# A minibinder for a DUF5655 domain-containing protein

The target is a DUF5655 domain-containing protein from Eubacteriales, and the sequence used here may be a single domain of it.

Target sequence: MDSDILFLWEGWPSALALYVQLEGRLLERYPGMQIRTTKTQVSFSNRYIFALASPPKRKKEDHLVVSFGLGYEKRSPRIFCAAEAARNRWTHHVAVRTPEELDAELFGWLDEAYAFSAAK

The starting binder is a helical miniprotein of 83 residues: NLRDIIIRFLIRLARRASPEARERVVQMAYDFILNGNVPAEVAEAAAEAAGEEEEEEEAAAAAESVLSMFFSGEEADLLEQNQ

The site lies mainly along the target's N-terminal helices and adjoining loops. There the target offers nonpolar surface at M1, L6, F7, P13, L16, A17 and V20, alongside the acidic E10, E23 and D62. The binder meets it with helices 1 and 2.

All structures and effects on binding described here are a model's predictions, presumably reasonable but never measured. Each variant is made from the best design so far, the incumbent, and compared with it.

## Helix 1, helix 2 and their scaffold

Introducing D4L, I11L and V26Q is predicted to lower binding. In the starting design, binder D4 rests on target P13 and hydrogen-bonds to target S14, binder I11 meets target E10 and L16, and binder V26 covers target M1, S3 and L6. The variant cannot be placed reliably on the target. Losing a hydrogen bond or bringing an amide onto nonpolar surface could each be costly, but their effects cannot be separated. The starting design stays.

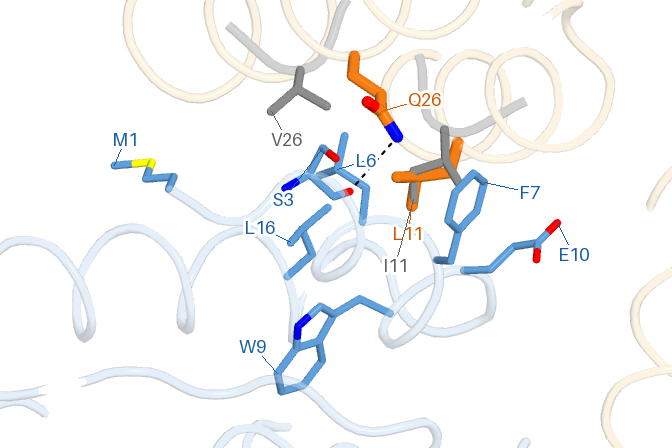
Binder replacements I11L and V26Q, with old side chains in gray, new ones in orange, and target residues including M1, L6, E10 and L16 in blue. In every panel, a dashed line is a polar contact in that particular model; the text counts only contacts that most of the models share.

For I7K alone, the predicted binding outlook is negative. Binder I7, on helix 1, lies against target P13, and with lysine there no dependable binding mode emerges. A proline ring offers a small hydrocarbon surface, which probably suits a branched nonpolar partner better than a flexible, charged one. Isoleucine is retained.

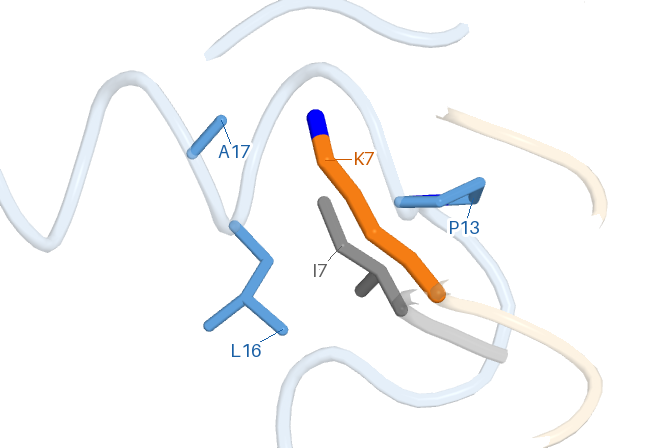
Binder replacement I7K beside target P13, L16 and A17.

What F70L produces in the model is much tighter binding. Neither phenylalanine nor leucine at this helix 4 position keeps steady contact with the target. The binder shifts, however: its R22 gains a salt bridge to target D4 and contact with target F7, and its V26 reaches target I5. The smaller side chain may let the helices settle differently, improving the interface indirectly. This variant becomes the incumbent.

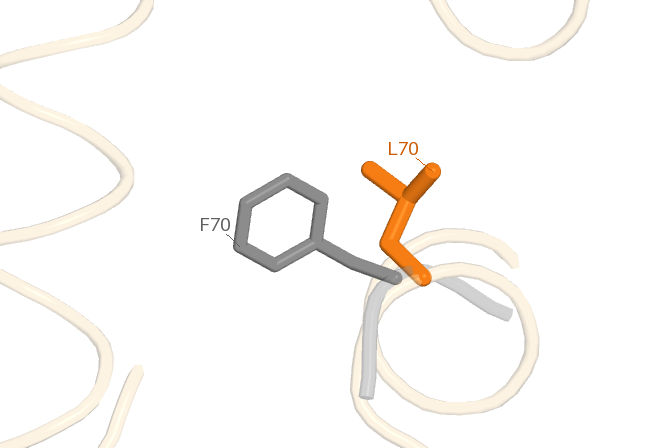
Binder replacement F70L, with no target residue near enough to draw.

Introducing I11V, Q27R and E55D is expected to raise binding. In the incumbent, binder I11 touches only target E10, whereas the shorter valine also meets target L6 as the pose shifts again. Binder position 27 lies on target M1 before and after, and loop position 55 has no lasting target contact. The recently gained contacts with target D4 and I5 disappear. Valine may fit more snugly, but no single replacement can take the credit, and all three are carried forward.

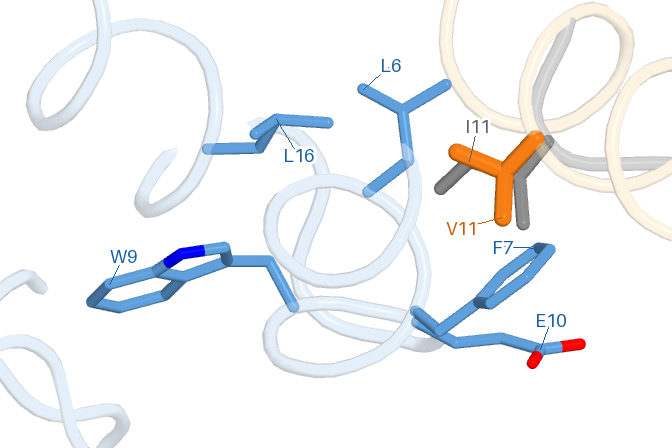
Binder replacement I11V among target L6, F7, W9, E10 and L16.

## Around target F7, E10 and P13

With I7A, R15K and R27Q, the computed outlook for binding is strongly negative. The incumbent's R15 lies along target F7 and forms a salt bridge with target E10, while its I7 and R27 cover target P13 and M1, respectively. The variant finds no convincing position. Alanine removes most of the side chain facing the proline, and lysine keeps arginine's charge without its flat guanidinium group. Either might matter, and the set is dropped.

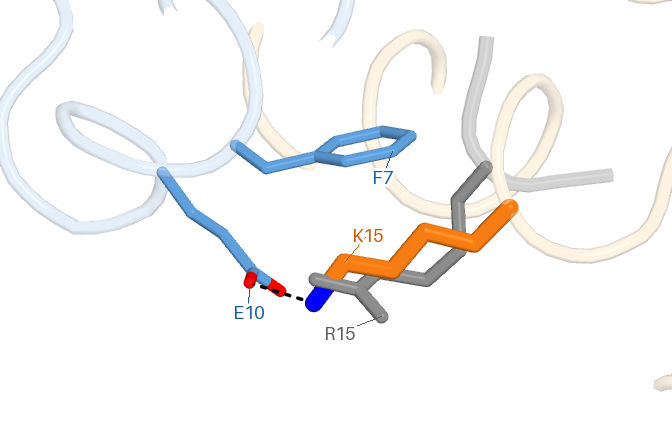
Binder replacement R15K next to target F7 and E10.

What R8F, R15F and R27M produce is much weaker predicted binding. Binder F15 still touches target F7 and E10 but cannot form the salt bridge. Binder F8 only grazes target G11 and P13, where arginine rested against the proline, and binder M27 keeps the contact with target M1. Other contacts rearrange, with binder A14 moving from target F7 to L6 and binder R22 regaining target D4. Removing three positive charges near an acidic site is a plausible cause, and the incumbent stands.

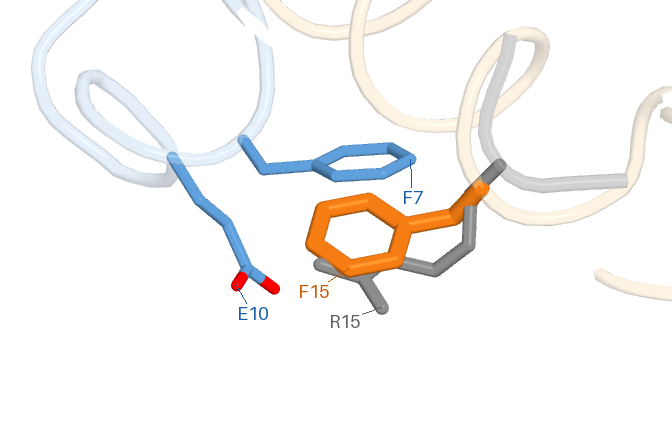
Binder replacement R15F with target F7 and E10.

Introducing G51E is predicted to leave binding about the same. This helix 3 position has no regular partner on the target as either glycine or glutamate. Glutamate generally favors a helix more than glycine does, but no benefit shows here, so glycine stays.

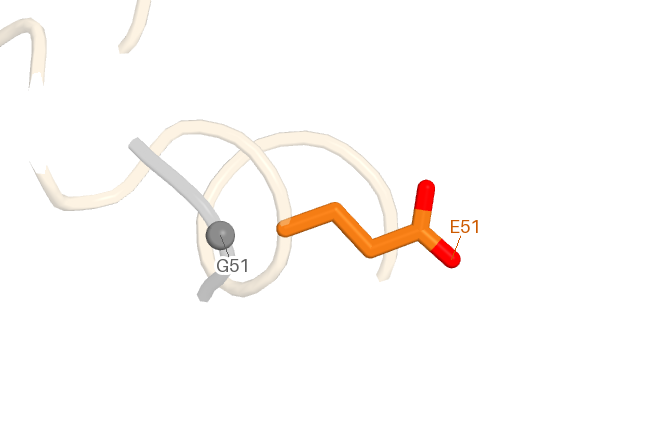
Binder replacement G51E, with no target residue within drawing range.

The modelled binding outlook for D4V, R8Y and R22A is sharply negative. Valine at binder position 4 keeps the contact with target P13 and removes a negative charge close to target D62. However, binder Y8 merely brushes target G11 and P13, and binder A22 gives up arginine's contact with target F7 and scarcely reaches target S3. Any relief from charge repulsion seems outweighed by the loss of the arginines. None of these replacements is kept.

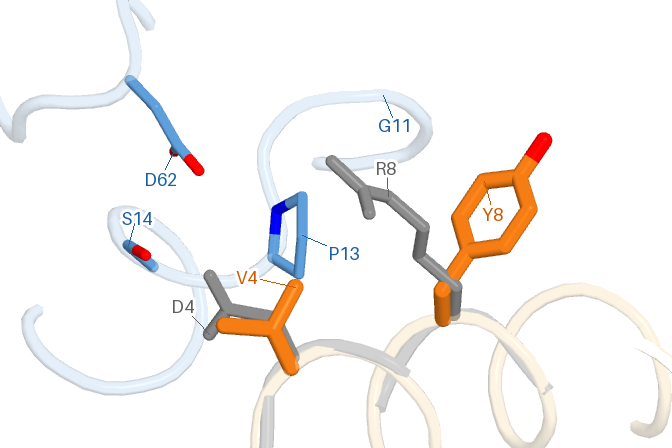
Binder replacements D4V and R8Y near target G11, P13, S14 and D62.

## The nonpolar face and the helices behind it

What V11L, V26Q and I33V produce, by prediction, is far weaker binding. In the incumbent, binder V11 meets target L6 and E10, binder V26 sits against target M1, D2, S3 and L6, and binder I33 spans target L16, A17 and V20. The variant's placement is uncertain. V11L and V26Q give the same leucine and glutamine as the first variant, which casts suspicion on that pair without distinguishing between them. The incumbent is unchanged.

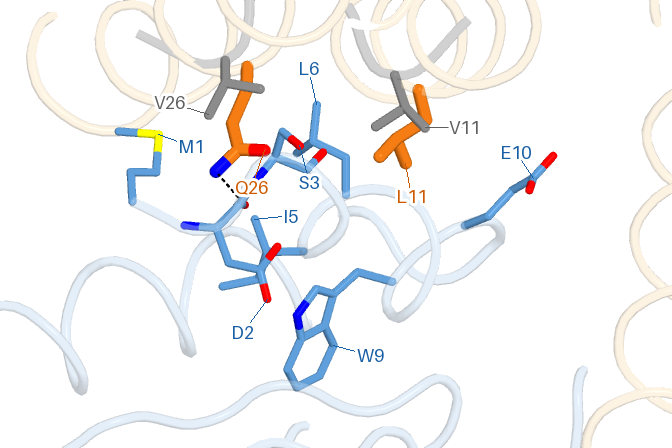
Binder replacements V26Q and V11L, with target residues including M1, S3, L6 and E10.

Introducing I7T is expected to lower binding. Threonine still touches target P13, but binder R22 loses target S3 and F7, and binder A29 loses target L6. Threonine shares isoleucine's branching while being smaller and more polar. Together with I7K, this suggests that nonpolar bulk here helps seat the binder, even as far away as helix 2. Isoleucine again stays.

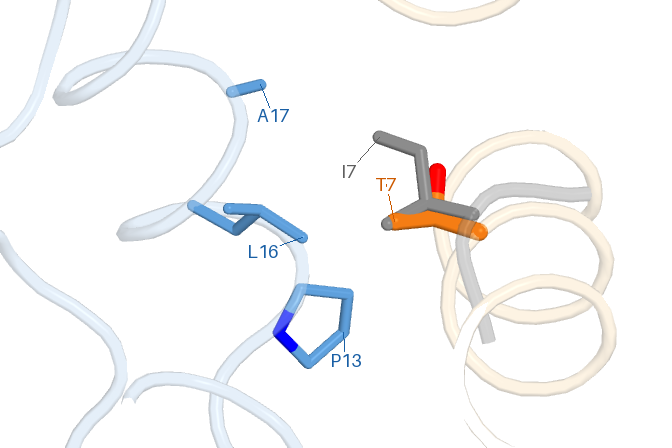
Binder replacement I7T beside target P13, L16 and A17.

For D4I, A14F and Y30L, the predicted binding outlook is strongly negative. Binder Y30 lies against target M1, V20 and E23 and hydrogen-bonds to that glutamate, which a leucine side chain cannot do. Binder A14 already touches target F7, so phenylalanine may crowd it, while D4I alters a neighbor of target P13. With no trustworthy pose for the variant, these explanations remain inferences. It is set aside.

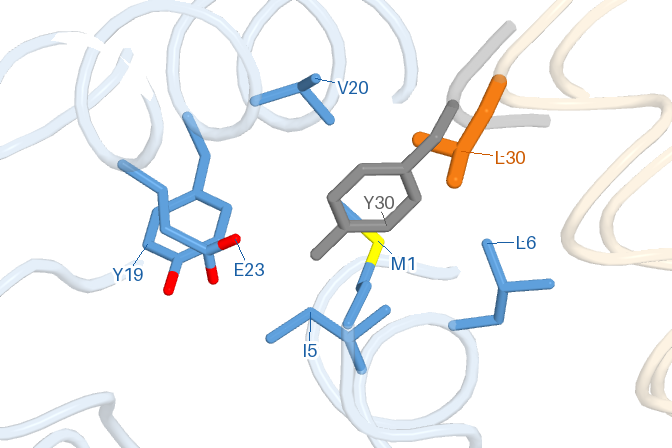
Binder replacement Y30L, with target residues including M1, Y19, V20 and E23.

What D4L, Y30K and L34Y produce is much weaker computed binding. Lysine removes the binder's aromatic ring from target M1 and V20, tyrosine enlarges the side chain facing target V20 and Q21, and leucine replaces the aspartate by target P13. Lysine could in principle pair with target E23, but the model settles on no clear arrangement that would show it. The incumbent holds.

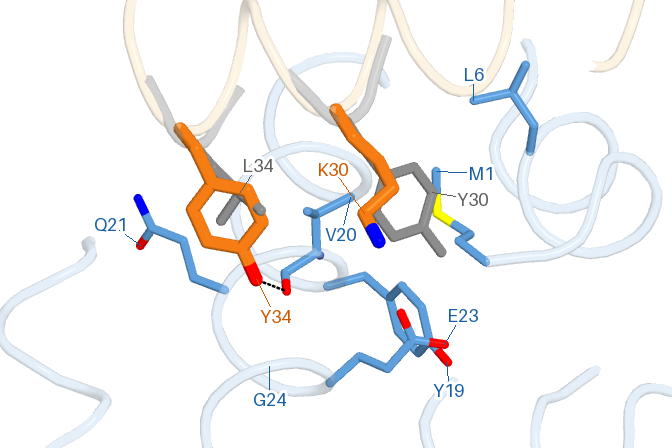
Binder replacements Y30K and L34Y, with target residues including M1, V20, Q21 and E23.

Introducing A43R, A47R and S72K is predicted to raise binding. Binder positions 43 and 47 are on helix 3 and position 72 is in a loop, and none engages the target consistently before or after. The contacts therefore do not explain the gain. Added positive charge might make this glutamate-rich binder a better partner for an acidic site, or might steady its fold. The variant becomes the incumbent.

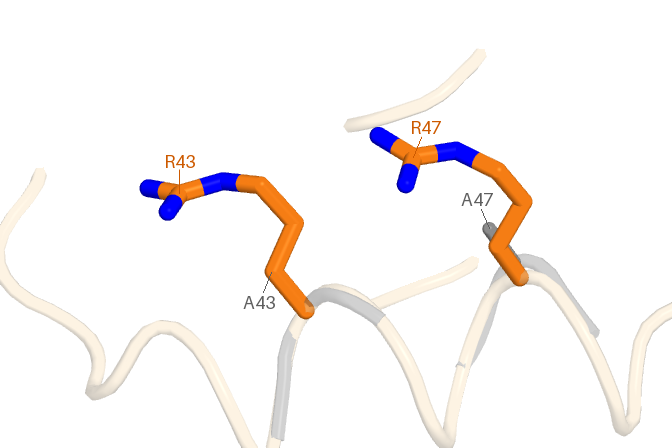
Binder replacements A43R and A47R, with no target residue close enough to show.

The expected binding outlook for R8W, A14D, V26N and I33L is very poor. All four alter binder residues at the interface: R8 on target P13, A14 on target F7, V26 on target M1, S3 and L6, and I33 on target L16, A17 and V20. No reliable complex results. Aspartate and asparagine would put polar groups against largely nonpolar surface, a plausible cost, although the other replacements may contribute. All are discarded.

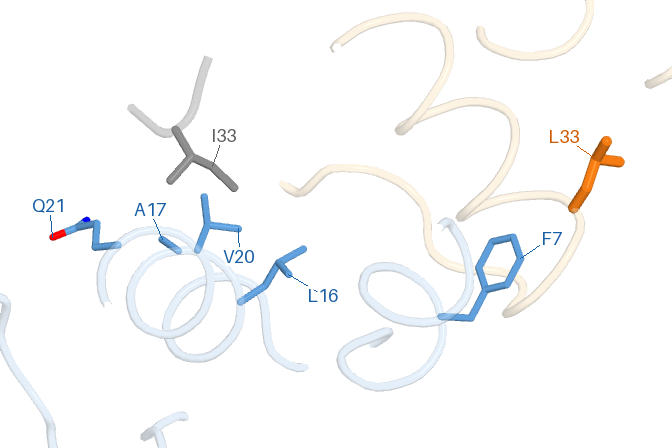
Binder replacement I33L, with the variant laid onto the earlier design's pose, near target F7, L16, A17, V20 and Q21.

## Helix 1 and the start of helix 2

What D4F, V11A and R22A produce in the model is far weaker binding. The alanines shorten binder side chains that reach target L6 and E10 from position 11, and target S3 and F7 from position 22. Phenylalanine adds bulk beside target P13. The variant has no well-defined position on the target, so lost packing is only a likely explanation. The incumbent remains.

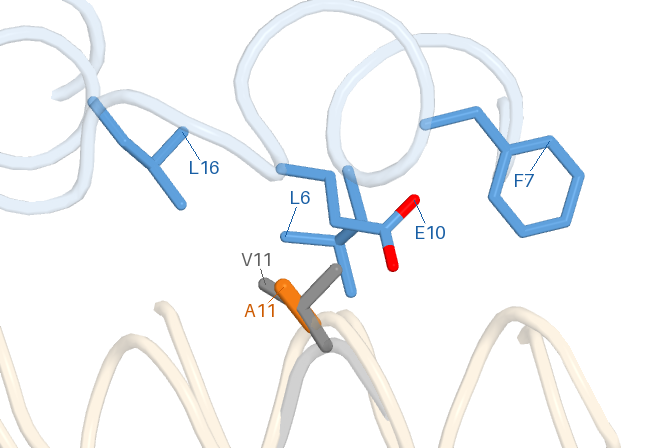
Binder replacement V11A among target L6, F7, E10 and L16.

Introducing I7F, A14F and R15P is predicted to lower binding greatly. Large rings replace the binder side chains that fit against target P13 and F7. Proline removes the arginine that pairs with target E10, and its lack of a backbone amide hydrogen may also distort helix 1. The new contacts cannot be read with confidence, and the variant is not taken up.

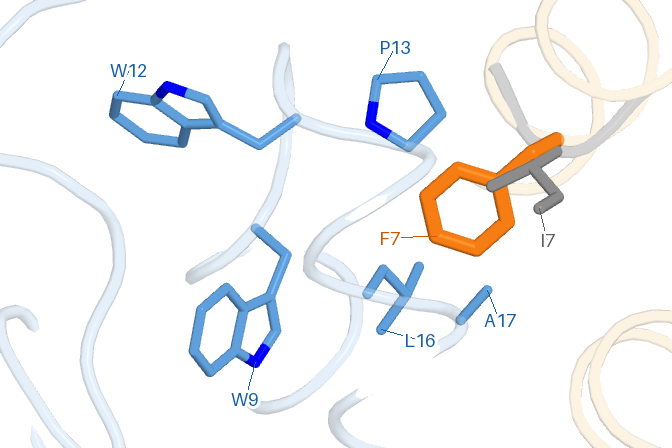
Binder replacement I7F, with the variant laid onto the earlier design's pose, near target W9, W12, P13, L16 and A17.

With A21L, E41L, E48R and L78W, the computed binding outlook is positive. These binder positions lie in helix 2, helix 3 and a loop, and neither the old nor the new residues hold a target contact. Elsewhere, binder D4 regains its hydrogen bond to target S14, binder R22 its salt bridge to target D4, and binder V26 its contact with target I5. Altered scaffold packing or reduced negative charge could be responsible. All four replacements enter the incumbent.

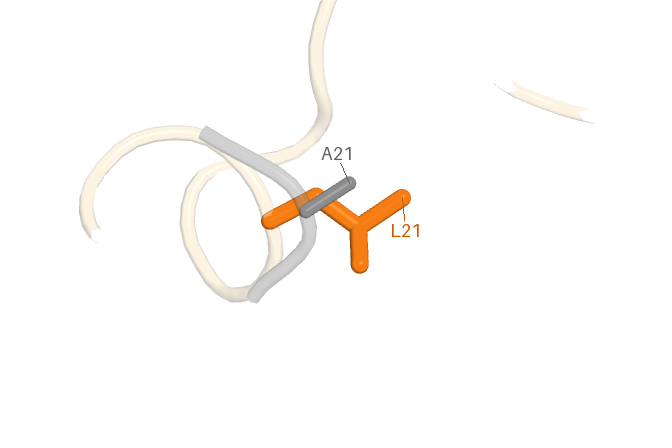
Binder replacement A21L, with no target residue near enough to appear.

What D4F, I7Y and R15K produce is much weaker predicted binding. Binder Y7 reaches beyond target P13 to L6, E10 and L16 and hydrogen-bonds to the backbone of target W9. Binder K15 preserves the salt bridge to target E10, and binder V11 and Y30 gain contacts too. Against this, binder F4 lacks the hydrogen bond to target S14, binder R8 leaves target P13, and binder R22 loses target S3 and its salt bridge to target D4. The new rings may win their contacts by displacing more useful ones, and the incumbent is kept.

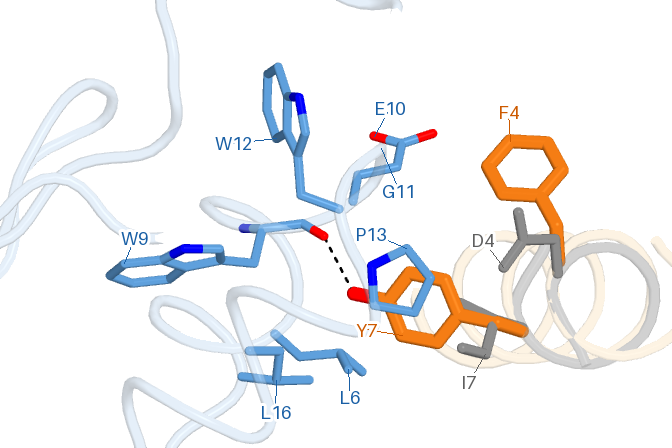
Binder replacements I7Y and D4F, with the old binder laid onto the new pose, near target residues including L6, W9, E10, G11 and P13.

## The whole interface

The best design overall carries I11V, A21L, Q27R, E41L, A43R, A47R, E48R, E55D, F70L, S72K and L78W. It is predicted to bind far better than the starting design, and its interface is modelled with confidence.

Final sequence: NLRDIIIRFLVRLARRASPELRERVVRMAYDFILNGNVPALVREAARRAAGEEEDEEEAAAAAESVLSMLFKGEEADWLEQNQ

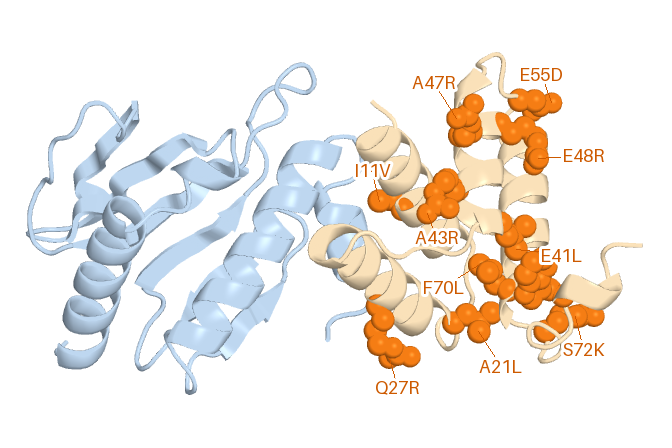
The final complex, with the target in pale blue, the binder in pale orange, and side chains that differ from the start as orange spheres.

The predictions favor a closely fitted nonpolar face with polar partners around it. On binder helix 1, that means isoleucine at 7 against target P13, valine at 11 by target E10, and alanine at 14 against target F7. On binder helix 2, compact V26 and A29 cover target L6, aliphatic I33 and L34 cover the area around target V20, and Y30 supplies both a ring and a hydrogen bond to target E23. Among the polar partners, binder R3 and D4 hydrogen-bond to target S14, and binder R8 and R27 lie on target P13 and M1. Binder R15 and R22 both touch target F7 while pairing with target E10 and D4, respectively.

The predictions disfavor lysine or threonine at binder position 7, the only contact position tested alone. Grouped replacements also argue, less specifically, against adding aromatic bulk along helix 1, putting polar residues at binder positions 14 and 26, or giving up binder D4, Y30 or the interface arginines. They favor keeping this face nearly intact and varying the scaffold around it, where F70L and sets that make the binder less negative improve modelled binding without steady target contacts of their own.